Scientist: The target is a STAS domain-containing protein from Streptacidiphilus. How can a nanobody cover the greasy side chains of its helices and loops while satisfying the charged groups and exposed backbone among them?

The target sequence is: MNHDQDRDRLSAPHSPGAGQPGTCTCETPPGGVLLYRLRGDHLGSIDFDKPLDGFRAVLVDFTDAGFFGSTALDALLGLRLDAQENGLPVHISAPPPLAARVLQLTGADTLFPRHASLDEALSALT

The starting nanobody is: EVQLVESGGGLVQPGGSLRLSCAASGFTISSAVMAWFRQAPGKEREFVAESWTDGETGYGASVVGRFTMSRDDSKNTVYLQMNSLRAEDTAVYYCAALVFVGPYRFRDYWGQGTLVTVSS

Structure prediction before any mutation:
């Protein structure tokens, strides 16, 4: 119904968070999911610093993310290793073109179950 | 040794145009993701444009429709054509290369930057 949102993708792919400062916030929605929300360009590392005990899964949401650099990828891979030691899967949602291409070309996309949207990911994990 | 050298920056009036160049050595740009970033005084470095190995390009929301990135493989050089410049485009512009070095790994290389000033 909303024509303006459908037309946002009229031309070449772009990342909604591109050109914005990088942030990472943490939420705990119902269902035992530890949710990290990424926004903006991540040129440096990301602090995935919440204790993992008490959760069933970790979800990293890229809906509003932009560029995803090599140190940010290292942080994501470190989170996966930490979660694996605690028996938790790490899922990702809504990687925009910049992040998705980094994940694809490095092969890291094969390490994380991927969902098209945050809502889809939360539904799958609960 | 990988090096990226930007050039073409300068002073331009609002509405004007500039073309930035980034000459690469130590690797072949045809096998790398090439990008432009910028940093305005007091702000964090922000993404401007990228050119992927498969010919796809991408742009930051604030520059889409005004800036165009291109490659010249014979000169191992990438360009940023900047049109309809605004005061907010004032920044040091950096060239970057993402060079894939194995499974799950790449290296980011950065140039020293070239200053663009948009002022009346």
């Amino acid at each position: 119904m909303n024509h303006d949102q459908d037309r946002d993708r009229l031309s070449a792919p772009h990342s909604p968070g591109a050109g914005q400062p990088g942030t990472c916030t943490c939420e705990t929605p119902p269902g035992g999911v530890l949710l990290y929300r990424l926004r903006g360009d991540h040129l440096g590392s990301i602090d995935f610093d919440k204790p993992l005990d008490g959760f069933r899964a970790v979800l990293v949401d890229f809906t509003d993310a932009g560029f995803f650099g090599s140190t940010a990828l290292d942080a994501l891979l470190g989170l996966r290793l930490d979660a694996q030691e605690n028996g938790l899967p790490v899922h990702i949602s809504a990687p925009p073109p910049l992040a998705a291409r980094v994940l694809q070309l490095t092969g890291a996309d094969t390490l994380f179950p991927r969902h098209a949207s945050l809502d889809e990911a939360l539904s799958a994990l609960t | 040794e990988v090096q990226l050298v930007e050039s073409g920056g300068g002073l331009v009036q609002p509405g004007g145009s500039l073309r930035l160049s980034c000459a690469a050595s130590g690797f072949t740009i045809s096998s790398a993701v090439m990008a432009w970033f910028r940093q305005a005084p007091g702000k964090e470095r922000e993404f401007v444009a990228e050119s992927w190995t498969d010919g796809e390009t991408g742009y930051g929301a604030s520059v889409v429709g005004r800036f165009t990135m291109s490659r010249d493989d014979s000169k191992n050089t990438v360009y940023l054509q900047m049109n309809s410049l605004r005061a907010e485009d004032t920044a040091v512009y950096y060239c970057a290369a993402l060079v894939f070095v194995g499974p799950y790994r790449f290296r980011d290389y950065w140039g020293q930057g070239t200053l663009v000033t948009v002022s009346s």

Colleague: It has to match both shape and polarity. Every structure and binding outcome here is computed, with nothing measured. Numbering runs sequentially along each chain, not by an antibody scheme, and each round starts from the best design so far, the parent.

Scientist: Is L98M with Y104S bad news for binding?

Colleague: Yes, very bad news in the prediction. In the parent's CDR3 loop, Leu98 rests on target Phe67, while Tyr104 lies against target Gly107, Ala108 and Leu111 and makes a backbone hydrogen bond with target Thr106. The variant has no reliable pose. Serine probably cannot replace the ring, but either substitution could contribute.

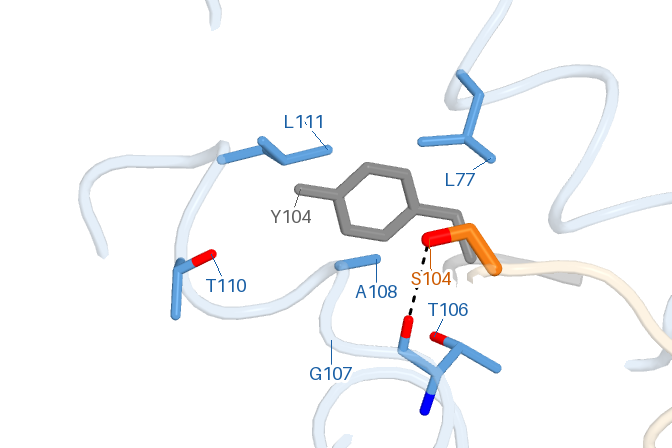
Y104S beside target Thr106, Gly107, Ala108 and Leu111, with the old side chain gray, the new one orange and target residues blue. These views use one predicted model apiece and draw its polar contacts as dashes; only those that persist from model to model count as bonds in the text.

Scientist: Is P103A with F106P likely to hurt the interaction?

Colleague: Yes, it is predicted to hurt badly, leaving no dependable placement. Binder Pro103 only grazes target Thr106, but binder Phe106 nestles among target Gly69, Ser70, Leu73, Val102 and Thr106. Losing that ring is a plausible cause, although moving a proline could also reshape the loop.

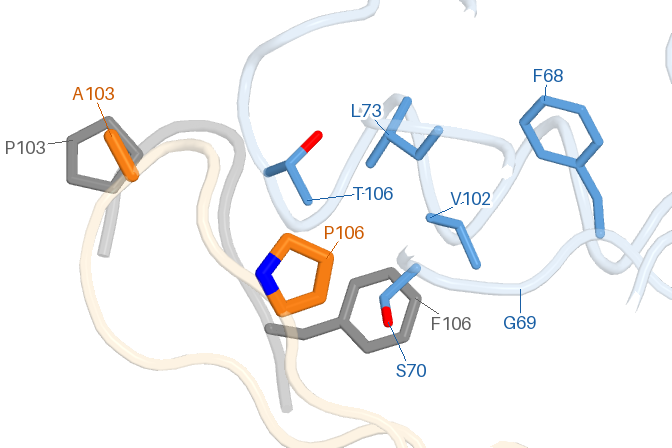
F106P and P103A with target Gly69, Ser70, Leu73, Val102 and Thr106.

Scientist: With Y104G alone, would the binder hold on more firmly?

Colleague: No, far less firmly by prediction, with no settled pose. This isolates binder Tyr104. Glycine removes the ring lying against target Gly107, Ala108 and Leu111, and may also loosen the backbone that bonds to target Thr106.

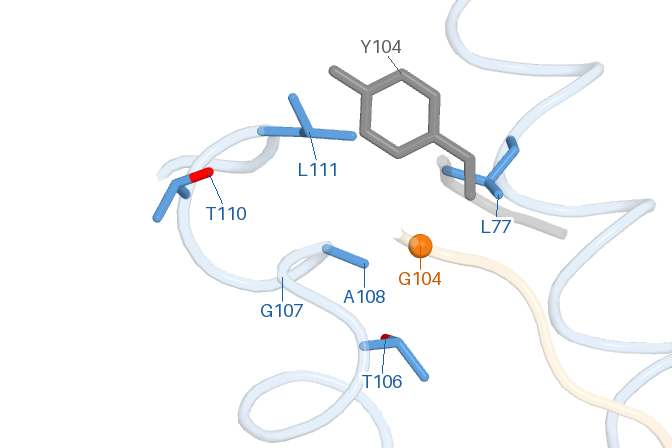
Y104G with target Thr106, Gly107, Ala108 and Leu111.

Scientist: Is F106G with D108E bad news?

Colleague: Yes, computed binding is far worse. The parent's Asp108 hydrogen-bonds to target Ser70, beside the patch its Phe106 covers. Glutamate keeps the charge whereas glycine deletes the ring, so I suspect the glycine, but the variant is placed too uncertainly to show new contacts.

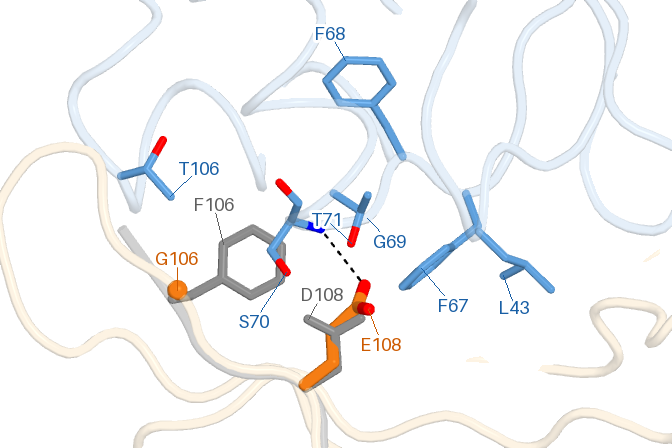
F106G and D108E with target Phe67, Gly69, Ser70 and Thr106.

Scientist: Is D54S with Y104S likely to hurt?

Colleague: Yes, a large loss is expected, and no clear pose emerges. Binder Asp54, in CDR2, forms a salt bridge with target Arg101, which neutral serine cannot do. Since the binder also loses the Tyr104 ring, the bridge's own value stays unknown.

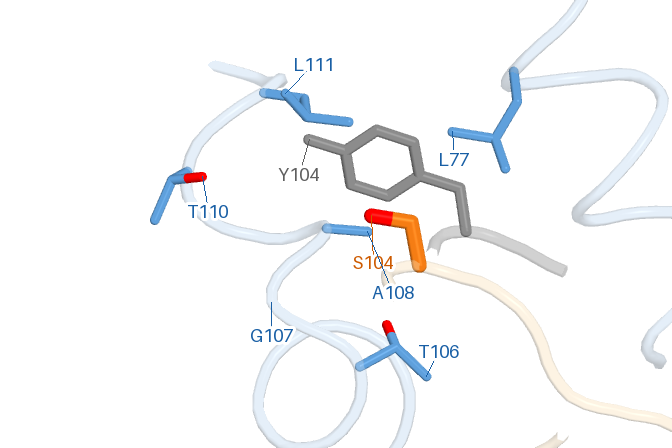
Y104S with target Thr106, Gly107, Ala108 and Leu111.

Scientist: Would V33W with Y104T give a firmer hold?

Colleague: No, the modelled hold is weaker, and the pose shifts. Binder Val33 only brushes target Leu105, whereas Trp33 reaches target Phe67 and Leu98. Binder Thr104 merely skims target Thr106. The binder's Trp110 gains contact with target Leu43, but its Phe47 leaves target Phe67 and Leu98, and its Glu50 leaves that leucine too. The new packing apparently fails to repay these losses.

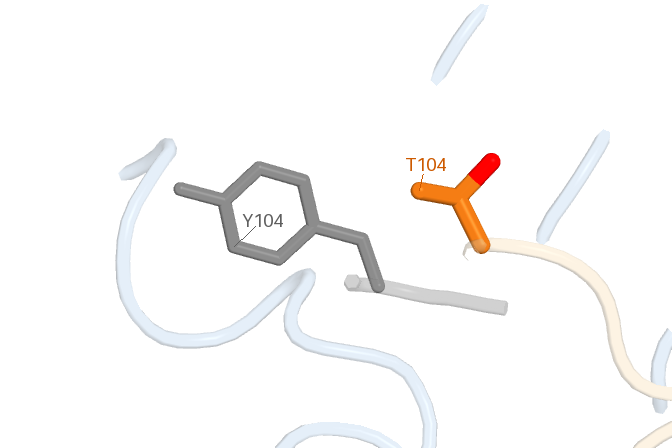
Y104T, with the old binder laid onto the new pose and no target residue near enough to draw.

Scientist: Does Y59F with Y104D spell bad news?

Colleague: Yes, the prediction is far worse, without a trustworthy pose. Binder Tyr59 hardly meets target His14. The likelier culprit is aspartate at binder position 104, which offers a charge to a largely nonpolar patch, though this round cannot separate the substitutions.

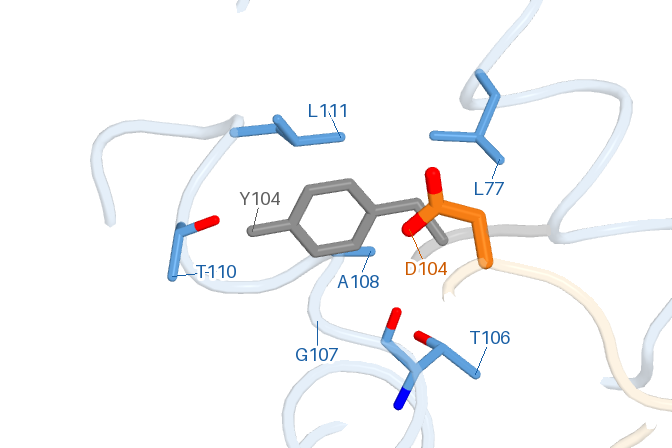
Y104D with target Thr106, Gly107, Ala108 and Leu111.

Scientist: Is E56D likely to hurt the interaction?

Colleague: No, it is predicted to stay about the same. The shorter acid keeps the salt bridge to target Arg101, although binder Trp52 loses contact with target Val102. Arginine's flexibility may accommodate either length. The starting design remains the parent.

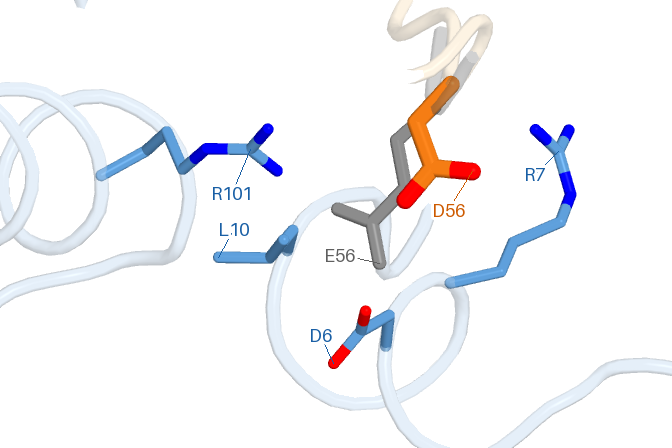
E56D with target Asp6, Arg7, Leu10 and Arg101.

Scientist: With W52F, would the binder hold more firmly?

Colleague: Yes, more firmly in the model. Binder Trp52 lies against target Arg101, Val102 and Leu105, while Phe52 sits against target Leu98 and Arg101. The smaller ring may fit this helix more comfortably, though the contacts alone do not establish why. W52F is carried forward.

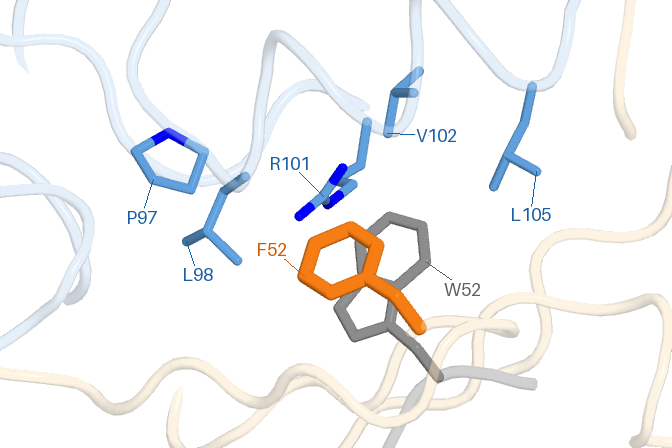
W52F with target Leu98, Arg101, Val102 and Leu105.

Scientist: Is F52L with L98V bad news for this parent?

Colleague: Yes, predicted binding falls sharply, and the binder finds no convincing position. Leucine replaces the flat ring against target Leu98 and Arg101, and valine shortens the side chain that reaches target Phe67. Both remain hydrophobic, which suggests that shape or reach matters at one position or both.

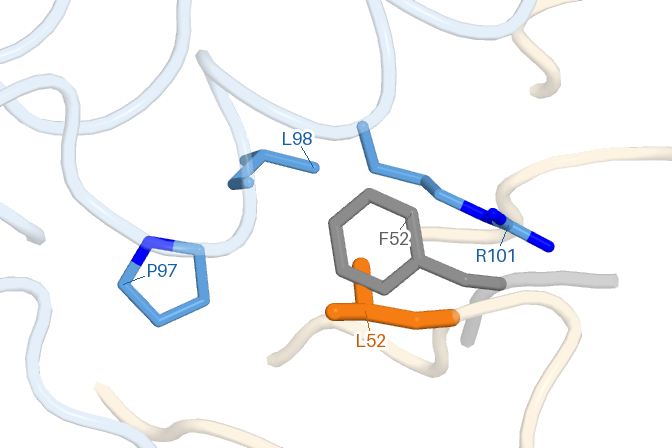
F52L with target Pro97, Leu98 and Arg101.

Scientist: Is V101P likely to hurt?

Colleague: Yes, it is expected to weaken binding. Neither valine nor proline at this CDR3 position touches the target consistently, so contacts do not explain the loss. Proline's restricted backbone might alter how the loop presents its neighbours.

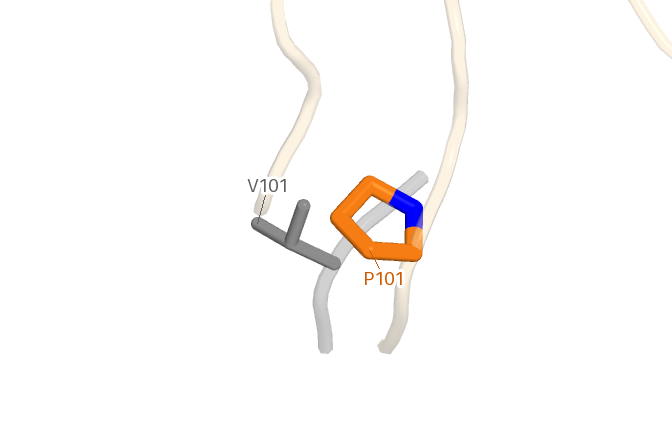
V101P, with no target residue near enough to draw.

Scientist: Would F100Y with F106Y tighten the hold?

Colleague: No, the computed hold is about as firm as before. Binder Tyr100 covers target Leu105 and Thr106 as phenylalanine does. Binder Tyr106 keeps the old packing and adds hydrogen bonds to the backbone of target Phe68, Gly69 and Ser70. Those bonds may only repay the cost of taking a hydroxyl out of water. The parent stays.

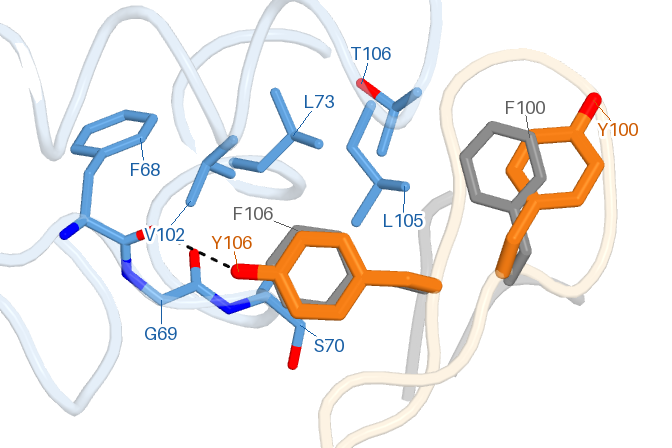
F106Y and F100Y with target Phe68, Gly69, Ser70, Leu105 and Thr106.

Scientist: Is F52Y with D108S bad news?

Colleague: Yes, very bad news for predicted binding, and the pose is unresolved. Tyrosine adds a hydroxyl to the ring beside target Leu98 and Arg101. Serine removes the carboxylate that, in this parent, bonds to both the side chain and backbone of target Ser70. Either could be responsible.

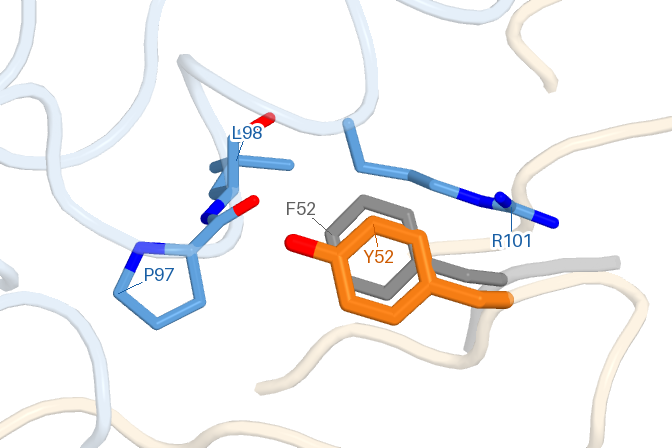
F52Y with target Pro97, Leu98 and Arg101.

Scientist: Is V101P with D108E likely to hurt?

Colleague: No, it is actually predicted to help. Binder Glu108 keeps aspartate's hydrogen bonds to target Ser70 and also packs against it, while binder Ala61 gains a backbone hydrogen bond with target Ala18. Binder Pro101 still makes no lasting contact. Because V101P alone does worse on the same parent, the longer acid appears to drive the gain, at least alongside proline. Both substitutions enter the parent.

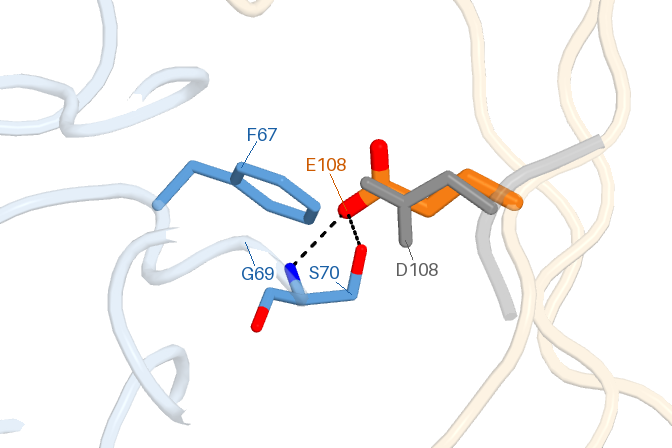
D108E with target Phe67, Gly69 and Ser70.

Scientist: Would Y104N make the grip firmer?

Colleague: No, the modelled grip is far weaker. Asparagine retains the backbone hydrogen bond with target Thr106 but gives up the packing against target Gly107, Ala108 and Leu111. The pose shifts, and binder Ala61 loses its bond to target Ala18. The backbone link to target Thr106 therefore seems insufficient without the ring.

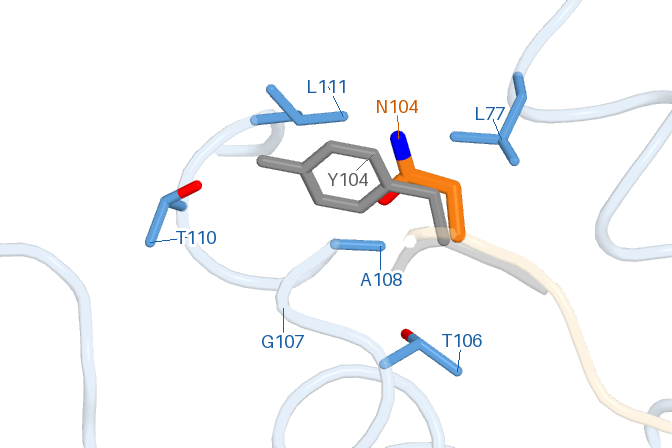
Y104N with target Thr106, Gly107, Ala108 and Leu111.

Scientist: Is Y59F with F106H bad news?

Colleague: Yes, the computed loss is large. Binder position 59 stays at the fringe, just brushing target Ala18. Binder His106 keeps much of phenylalanine's packing and bonds to the backbone of target Ser70, but loses target Val102. A smaller, more polar ring probably suits this hydrophobic patch poorly, although Y59F is not cleared.

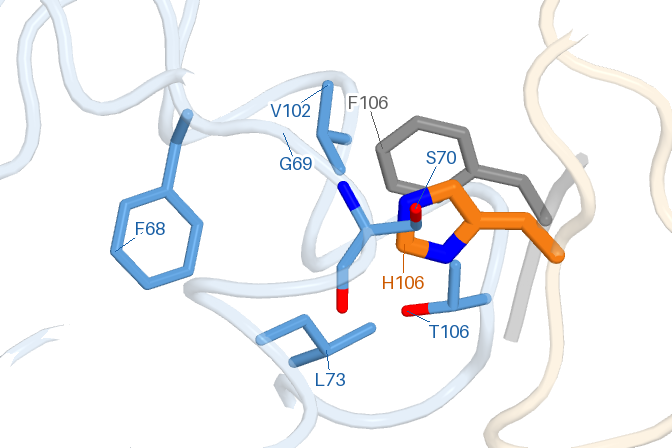
F106H with target Gly69, Ser70, Leu73, Val102 and Thr106.

Scientist: Is F100Y with R105T likely to harm the interaction?

Colleague: No, the prediction improves, and this becomes the parent. Binder Tyr100 keeps the packing against target Leu105 and Thr106. Binder Arg105 lightly touches target Leu73 and Thr106, and threonine grazes only the latter. These similar contacts do not explain the gain, and neither substitution can take sole credit.

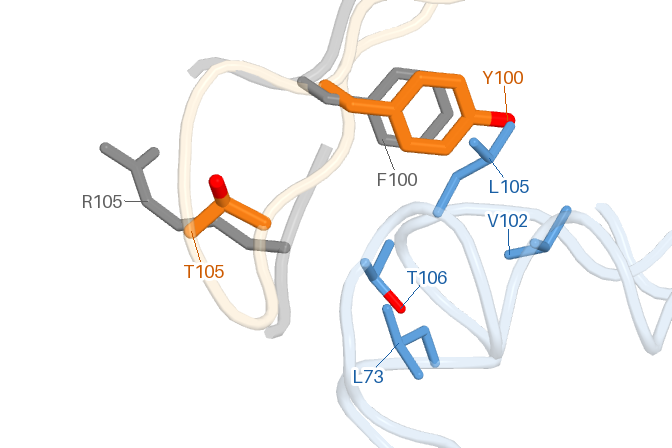
F100Y and R105T with target Leu73, Val102, Leu105 and Thr106.

Scientist: With V33I and P103L, would the binder hold more firmly?

Colleague: No, it is expected to hold far less firmly. Binder Ile33 meets target Leu105 more fully than valine, while binder Leu103 only skims target Thr106 and Gly107. Elsewhere, binder Phe47 loses its backbone hydrogen bond to target Asp41, and binder Trp110 comes away from target Leu43. Removing proline may disturb the loop, or isoleucine may nudge the binder aside.

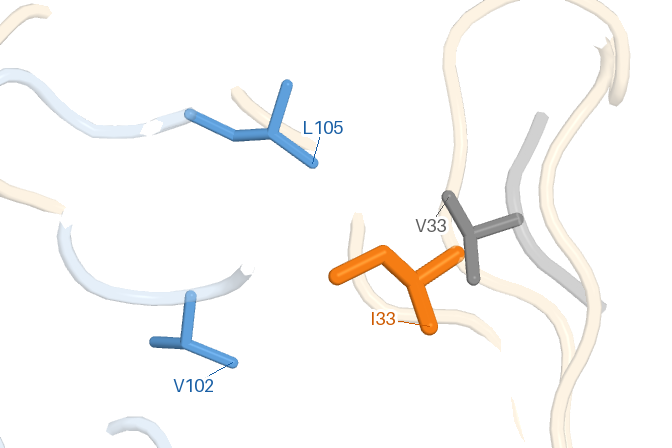
V33I with target Val102 and Leu105.

Scientist: Which design comes out best overall?

Colleague: The one carrying W52F, F100Y, V101P, R105T and D108E. Its predicted binding is far better than the starting design's, and its interface is modelled with confidence.

Its sequence is: EVQLVESGGGLVQPGGSLRLSCAASGFTISSAVMAWFRQAPGKEREFVAESFTDGETGYGASVVGRFTMSRDDSKNTVYLQMNSLRAEDTAVYYCAALVYPGPYTFREYWGQGTLVTVSS

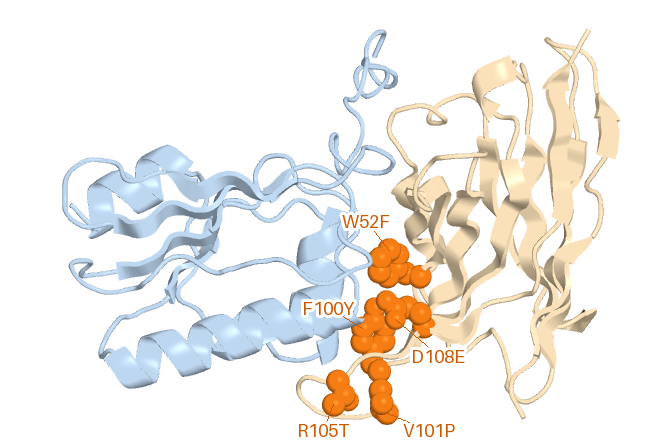
The whole final complex, with the target pale blue, the binder pale orange and side chains that differ from the start as orange spheres.

Scientist: What does this target want from a binder?

Colleague: The predictions favor aromatic rings in CDR3. The clearest case is binder Tyr104, against target Gly107, Ala108 and Leu111. Phenylalanine or tyrosine suits binder position 106, between target Ser70 and Val102, and binder position 100, over target Leu105 and Thr106. Phenylalanine is preferred to tryptophan at binder position 52.

Around those rings, the favored design places acids: its Glu108, in the loop carrying Pro101, bonds to target Ser70, and its Asp54 and Glu56 pair with target Arg101, with aspartate also tolerated at 56. Its Phe37, Phe47 and Leu98 cover target Phe67, and its Arg45 and Trp110 meet target Leu43, though no round isolates their worth.

The predictions argue against small or polar replacements for binder Tyr104. Less directly, since the evidence comes from paired substitutions, they discourage glycine, proline or histidine at binder position 106. Above all, they favor keeping the aromatic packing, since a retained or added hydrogen bond does not appear to make up for its loss.